# An antibody Fv against an Actinomycetota ABM domain-containing protein

The starting design was an antibody Fv that sat across helices and a loop of its target, an ABM domain-containing protein from Actinomycetota. All complexes here were modeled, and the binding outcomes were predicted from them rather than measured.

Target: MFVITRHTCPEQPEFLVNVKKMVAVLAKEPGFIEVLVGRSPDDAQTLVIVQKWDSIGNARRALNSGKNRMDVWPVMSSAQDEPTMFETLFEFKDGFGTDFESVLNQN

Starting design: VH: EVKLVESGGGLVQPGGSLKLSCATSGFTFSKYIMYWVRQNSEKRLEWVAFIRPSGKKKFYADIVKGRFTISRDNAKNTLYLQMSRLKSEDTAMYYCTRDIHGAWFSDGLNGALADWGQGTLVTVSA VL: DIQMTQTTSSLSASLGDRVTISCRASQDIDYSLNWYQQKPDGTVKLLIFYADNLDSGVPSRFSGSGSGTDYSLTISNLEQEDIATYFCQQGYSISTTFGGGTKLEIL

Computed backbone of the complex, before any changes:
Amino acid sequence: MFVITRHTCPEQPEFLVNVKKMVAVLAKEPGFIEVLVGRSPDDAQTLVIVQKWDSIGNARRALNSGKNRMDVWPVMSSAQDEPTMFETLFEFKDGFGTDFESVLNQN
Amino acid sequence: EVKLVESGGGLVQPGGSLKLSCATSGFTFSKYIMYWVRQNSEKRLEWVAFIRPSGKKKFYADIVKGRFTISRDNAKNTLYLQMSRLKSEDTAMYYCTRDIHGAWFSDGLNGALADWGQGTLVTVSA
Amino acid sequence: DIQMTQTTSSLSASLGDRVTISCRASQDIDYSLNWYQQKPDGTVKLLIFYADNLDSGVPSRFSGSGSGTDYSLTISNLEQEDIATYFCQQGYSISTTFGGGTKLEIL
């Protein structure tokens, strides 16, 4: 599963320092896989953070953890008002496709 | 200091309408998911509605869907609840609450209500 | 809807006691369980979010635990100001629901 946040960021070097602090605490949490931080070539003030987690439960536990709040929430709270959490439905990697069953239809 | 102040409650006949307001201060209102929660005379708490920061997405409890409209004015830091076709079971103390998360977390999944107003009483009686 | 059950509607205890309030969900809610304190004057405060994280300013004598369907709030070293009604609430689904409450009284 993955978490995507989009940020309008005029002060990008300072923001990247804060993102790296956030990643340092998240990387210690169960289920963390990787993070990518990118900048839009079409809108240079727009950055995206893509977090990959082994499950939505582990991502939510890590992001809600009180010990991480000081380093995580200031970065995440600057996200644009869009959906941020996505279950993986399909992955194509190393020449192989994998389908995943959705769990969102359980009430 | 975070403040949430509800107003607009009162006595109304069945079938009537009321509009509740919640004036907010002490936080960046436009970044937070906002909720209405009510408590009846039996002290049971019931979620009524929530609205995402931009105001574009709104969610309602089934029992109020089609009768109540949640809205927000981010320029005035104010949350609203328009209630129509009121019934006796709508009698309750109505609380304005702020979700602990902003837009970054989810569409109200994991809604923890960090701050609550004092409530405004709505009584629906013949 | 996910039904939240607090089987104990009223609880009496002495100052200094340790009390535990239970909450059961009708399905697995994956730690998405919050606890609230409502004082006799009607004011409501968040105590615990996501099962075991203390909200800011909440005394450390409050703690949360549990998983799956079964969750608990523990108050150690009970104080007079802890006279209140305690509610659990699930945030697992969009249709968030509350337990019936447990009223705590001091003997």

Numbering is sequential along each chain, and binder residues carry a VH or VL label.

In CDR-H2, VH R52, P53 and S54 surrounded target D81. CDR-H3 placed VH I100, H101 and W104 against target W73, and VH F105 and L109 against target R60. VL Y50 lay across target R60, R61 and N64, while VL D55 formed a salt bridge with target R69.

## VL Y50 and VH W104

Trial 1, VH K31R with VL Q27Y/Y50K/S56A, was predicted to impair binding severely. The variant had no reliable pose, so its contacts were unknown. Of the replaced residues, only VL Y50 had made substantial contact. A lysine there would bring positive charge toward target R60 and R61, a plausible cause, though not one tested alone.

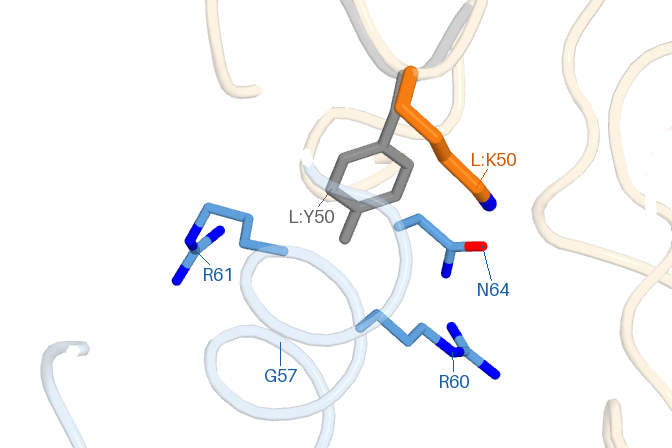
VL Y50K near target R60, R61 and N64, with the old side chain gray, the new one orange and target residues blue. Here and below, any dashes link polar atoms that lie close in one sampled model; the description keeps to bonds found in a majority of the models.

Trial 2, VH W104F with VL D30T/Y50L, was expected to hurt greatly, and its pose was also unresolved. VH W104 had rested against target W73, M76 and S77, with a backbone hydrogen bond to target T84. Phenylalanine and leucine are hydrophobic but smaller than the residues they replaced, which suggests that size and shape mattered at one or both sites.

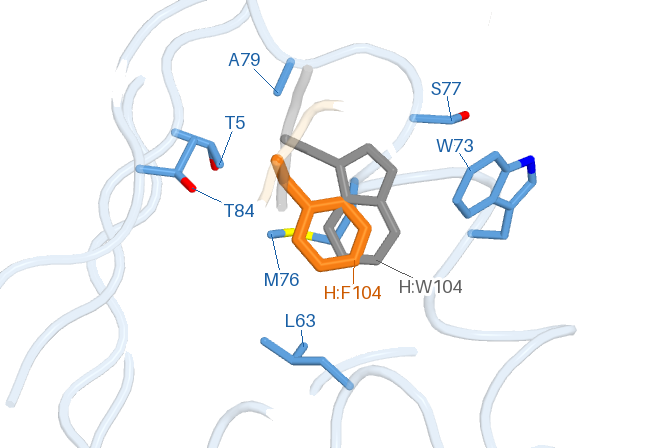
VH W104F among target L63, W73, M76, S77 and T84.

## Around target R60 and D81

For trial 3, VH K57R/S106D/L109D, the predicted effect was positive. VH K57 had made no lasting contact, whereas the arginine formed a salt bridge with target D81 and leaned on target P83. VH S106 had only grazed target R60 and VH L109 had packed against it; both aspartates now formed salt bridges with it. VH D106 also met target M85, VH D109 hydrogen-bonded to target N64, and VL D30 paired with target R61. Better charge matching probably explained the gain, and this variant became the current lead.

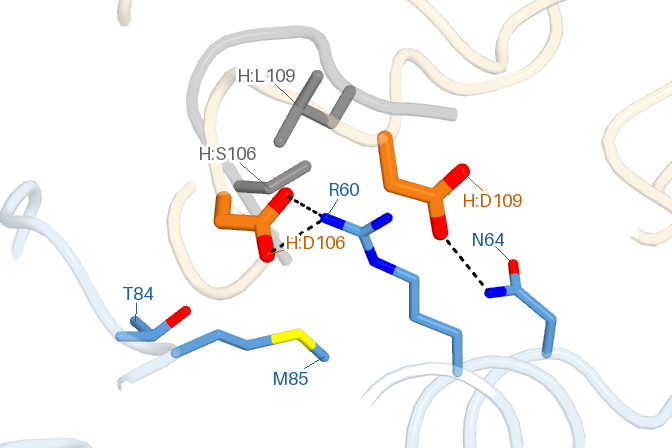
VH S106D/L109D beside target R60, N64, T84 and M85.

Trial 4 combined VH P53R with VL Y50K/S56G and was computed to be highly unfavorable. No dependable pose emerged. The mutations removed a proline that had rested on target D81 and again put lysine in place of the tyrosine beside two target arginines. Either could have been responsible.

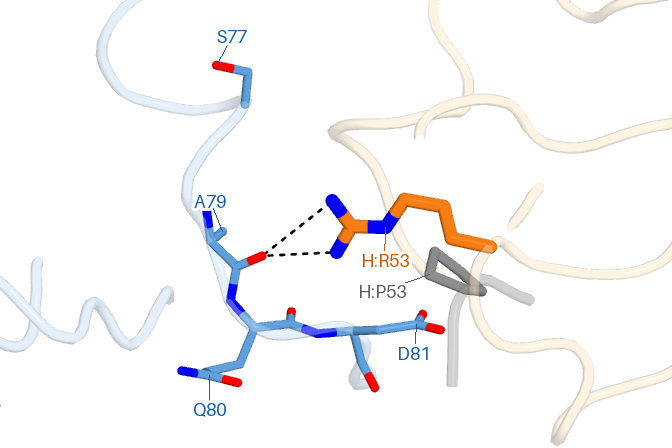
VH P53R near target A79, Q80 and D81.

In trial 5, VH S54Y/D109E with VL Y31E/N53Y was predicted to diminish binding sharply, leaving the Fv's placement uncertain. VH S54 had hydrogen-bonded to target D81, and VL N53 to the backbone of target G66. The other two positions had touched target R60 and R61. With all of these disturbed together, no single cause stood out.

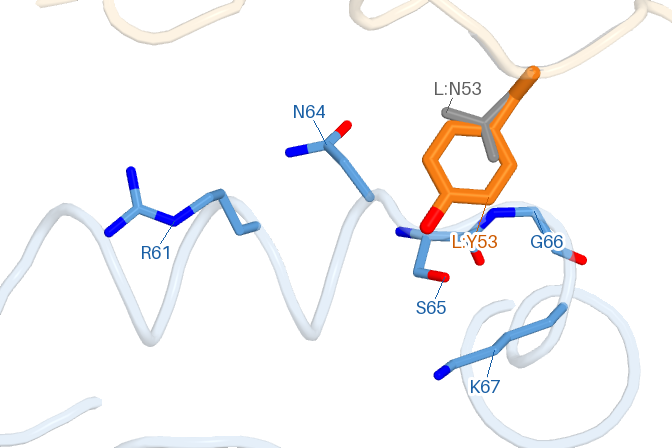
VL N53Y, laid onto the earlier design's pose, near target N64, S65 and G66.

Trial 6, VH S54D/R57K/A103E/W104Y, had a strongly negative predicted effect and gave no settled pose. Two acidic side chains replaced neutral neighbors of target D81 and probably repelled it. The variant also gave up an arginine paired with that aspartate and the tryptophan lying against target L63, W73, M76 and S77.

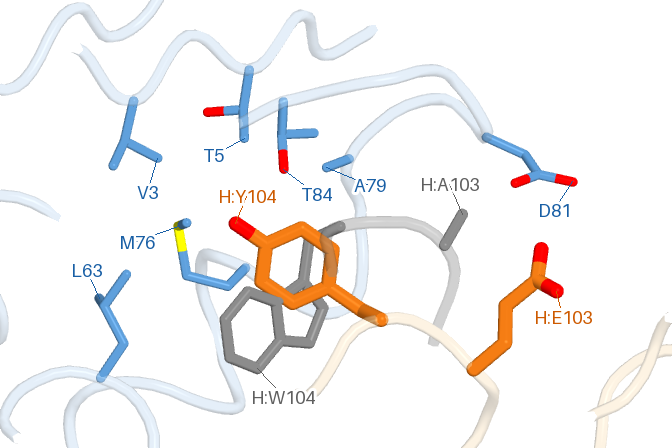
VH A103E/W104Y near target L63, M76, D81 and T84.

## CDR-H3 and target N64

Trial 7, VH P53K/F105R/D106L, was expected to hurt. The lysine gained a hydrogen bond to the backbone of target A79, and the leucine packed against target V3, R60, L63 and M85. However, the VH D106 salt bridge to target R60 was gone, as were the VH F105 contact with target N64 and the VH W104 bond to target T84. The new contacts apparently did not make up for these losses.

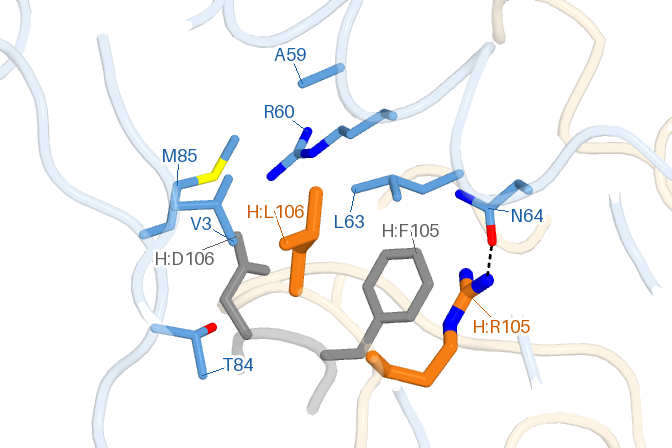
VH F105R/D106L beside target R60, L63, N64 and M85.

Trial 8, VH I100M/F105Y/A112G with VL Y31Q, was predicted to improve binding. VH Y105 kept a ring against target N64 and added a hydrogen bond to it, a natural pairing of hydroxyl and amide. VH M100 lay on target W73 as the isoleucine had, and VH position 112 stayed out of contact. VL Q31 largely lost the packing against target R61, and VH W104 lost that against target S77. The new hydrogen bond was a likely contributor, though not isolated. All four mutations entered the current lead.

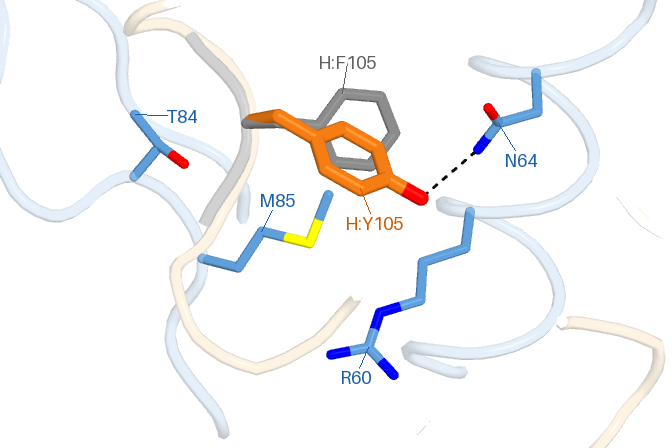
VH F105Y with target R60, N64, T84 and M85.

The predicted effect of trial 9, VH H101V/A103N with VL N53H, was markedly negative. The complex could not be modeled with confidence. VH H101 had hydrogen-bonded to target N64 while touching target W73, and a valine side chain cannot make that bond. Changes to VH A103 beside target D81 and VL N53 beside target G66 may also have contributed.

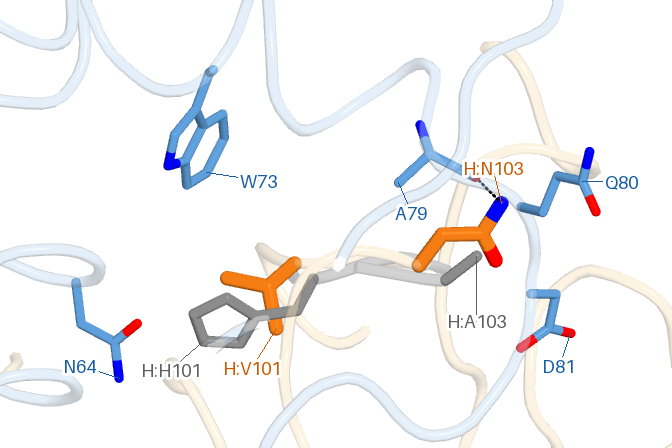
VH H101V/A103N near target N64, W73 and D81.

## CDR-H2, CDR-L2 and the target W73 patch

Trial 10, VH G55F/N110Q with VL T96S, was predicted to leave binding essentially unchanged. VH G55 had only brushed target D81, and none of the new side chains held a contact. Hydrogen bonds appeared from VL Q31 to target R61 and from VL N53 to the backbone of target N64, without evident benefit. The mutations were not kept.

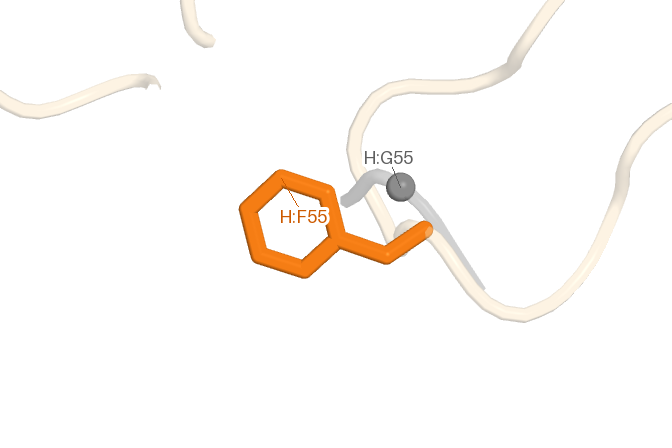
VH G55F, with no target residue close enough to be drawn.

Trial 11, VH R52T/M100K with VL N53S, was computed to be very unfavorable. The threonine still hydrogen-bonded to target D81 but could not replace the salt bridge. VH K100 no longer met target W73, and VL S53 lost target S65 and G66. The Fv shifted, and VH H101 lost its hydrogen bond to target N64, perhaps because three separate anchors had loosened at once.

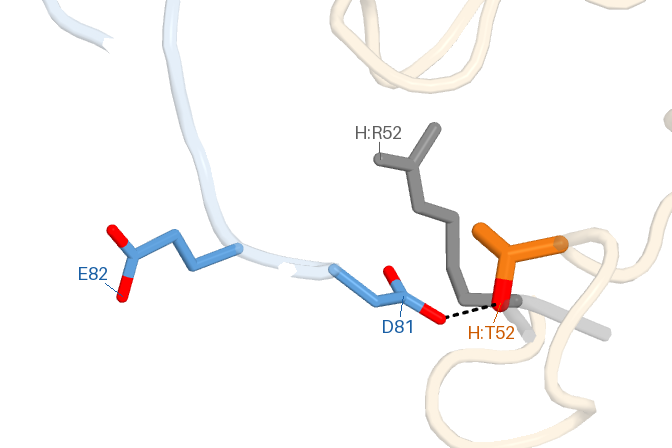
VH R52T beside target D81 and E82.

In trial 12, VH K31H/W104H with VL N53S was predicted to impair binding heavily. The pose moved again. VH H31 reached target W73, but VH H104 only skimmed the surface, lacking the tryptophan's contacts with target L63, W73, M76 and T84. Histidine was probably too small and polar for this patch, although VL S53 also fell out of contact.

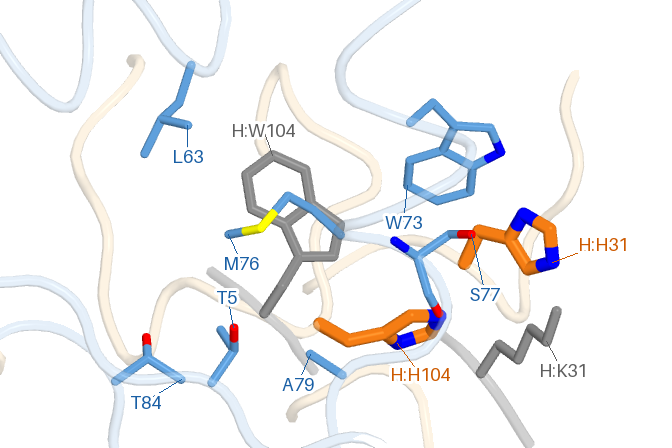
VH K31H/W104H among target L63, W73, M76 and S77.

Trial 13, VH R52Y/D109S with VL D55G, was expected to hurt badly. Each mutation removed a salt bridge, to target D81, R60 and R69 respectively, though the tyrosine still rested on target D81. VH D107 also took over from VH D106 as a partner of target R60. Neutral residues seemed to be poor substitutes for this set of charges.

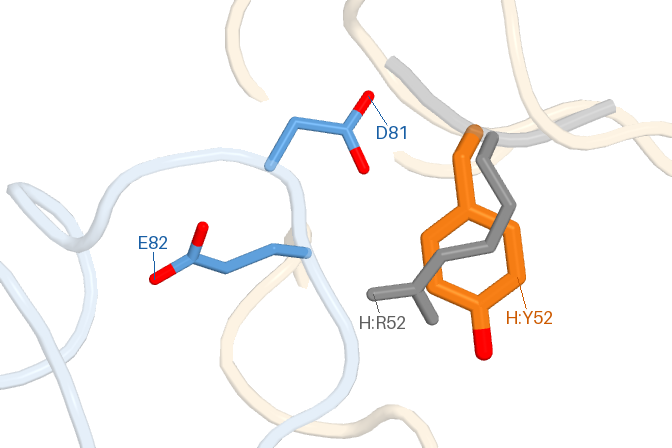
VH R52Y next to target D81 and E82.

## VH Y105 and VL Y92

Trial 14, VH S54Y/M100Q/Y105Q with VL Y92D, was predicted to diminish binding. VH Y54 hydrogen-bonded to target Q80 and D81, VH Q100 stayed on target W73, and VL D92 gained a salt bridge with target R60. VH Q105, however, hardly reached target N64. Losing the ring and its hydrogen bond there may have outweighed the gains.

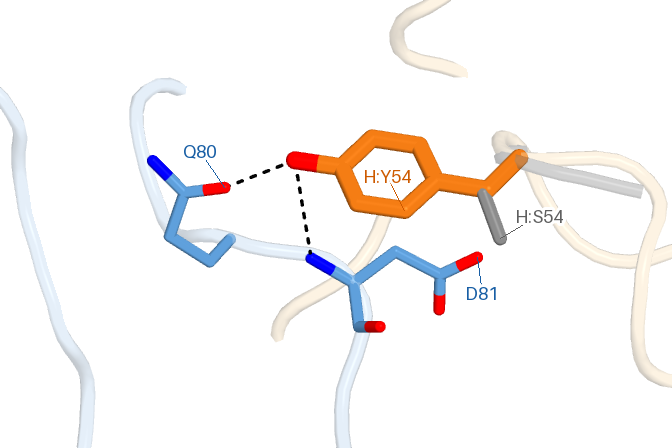
VH S54Y beside target Q80 and D81.

For trial 15, VH G55Y/Y105R with VL Y92K, the predicted effect was negative. VH R105 lost target N64, as in trial 7, and VH Y55 found no partner. VL K92 placed a positive charge near target R60, where the tyrosine had made only glancing contact. Lost packing and repulsion were both plausible causes.

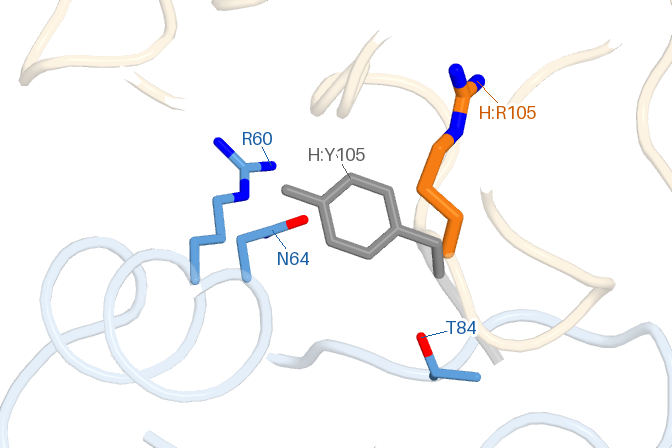
VH Y105R near target R60, N64 and T84.

## From target D81 to R69

Trial 16, VH R52N/S54Y/W104E with VL Y50T, was computed to be strongly unfavorable and yielded no trustworthy pose. It removed a salt-bridge partner of target D81 and two broadly packed aromatic rings. Glutamate also seemed ill suited to the nonpolar surface of target L63, W73 and M76.

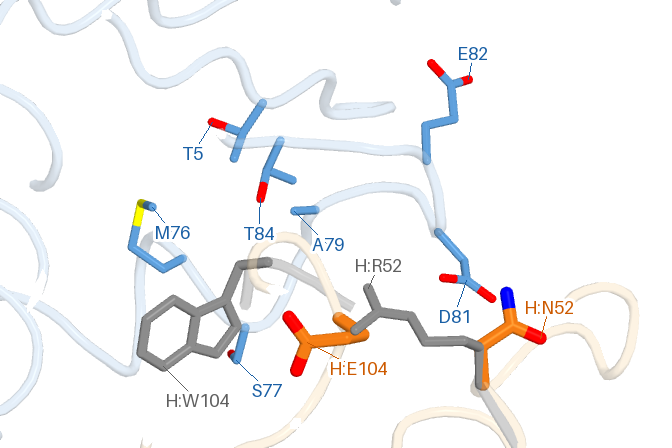
VH R52N/W104E, laid onto the earlier design's pose, near target M76, D81 and T84.

Trial 17, VH G55S/N110Q with VL D55E, was predicted to boost binding. VL E55 kept the salt bridge with target R69, and VL N53 gained a hydrogen bond to the backbone of target N64. Neither new VH residue held a contact. Glutamate's longer reach may have eased the fit of CDR-L2, but the same hydrogen bond had appeared in trial 10, so the contacts did not clearly explain the gain. This variant became the current lead.

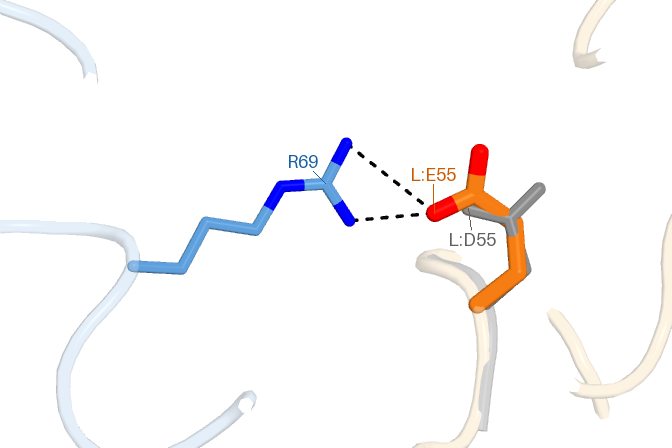
VL D55E beside target R69.

## The whole interface

The best design overall came from trial 17 and carried VH G55S/K57R/I100M/F105Y/S106D/L109D/N110Q/A112G with VL Y31Q/D55E. Its interface was modeled with confidence, and it was predicted to bind far better than the starting design.

Final design: VH: EVKLVESGGGLVQPGGSLKLSCATSGFTFSKYIMYWVRQNSEKRLEWVAFIRPSSKRKFYADIVKGRFTISRDNAKNTLYLQMSRLKSEDTAMYYCTRDMHGAWYDDGDQGGLADWGQGTLVTVSA VL: DIQMTQTTSSLSASLGDRVTISCRASQDIDQSLNWYQQKPDGTVKLLIFYADNLESGVPSRFSGSGSGTDYSLTISNLEQEDIATYFCQQGYSISTTFGGGTKLEIL

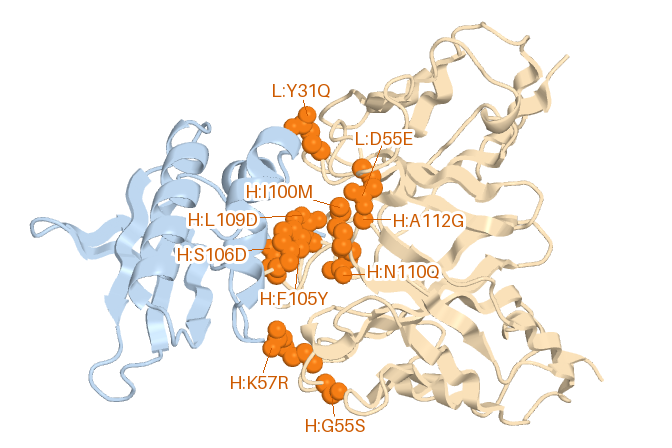
The final complex, with the target pale blue, the binder pale orange and side chains that differ from the start as orange spheres.

The predictions favor a binder that meets this target's charges with opposite ones. That means arginines at VH 52 and 57 for target D81, aspartates at VH 106 and 109 for target R60, and acidic residues at VL 30 and 55 for target R61 and R69.

Among these charges, they favor aromatic packing: tryptophan at VH 104 on target L63, W73 and M76, tyrosine at VH 105 on target N64, and tyrosine at VL 50 across target R60, R61 and N64. Hydrogen bonds from VH S54, VH H101 and VL N53, and a hydrophobic side chain at VH 100, complete the interface.

They disfavor acids beside target D81, lysines beside target R60, smaller residues at VH 104, and loss of the ring at VH 105 or VL 50. New contacts elsewhere did not rescue variants that gave up these rings. Because every trial changed several residues, these preferences are inferences, best supported where different substitutions agreed: VH 52, 104 and 105, and VL 50 and 53.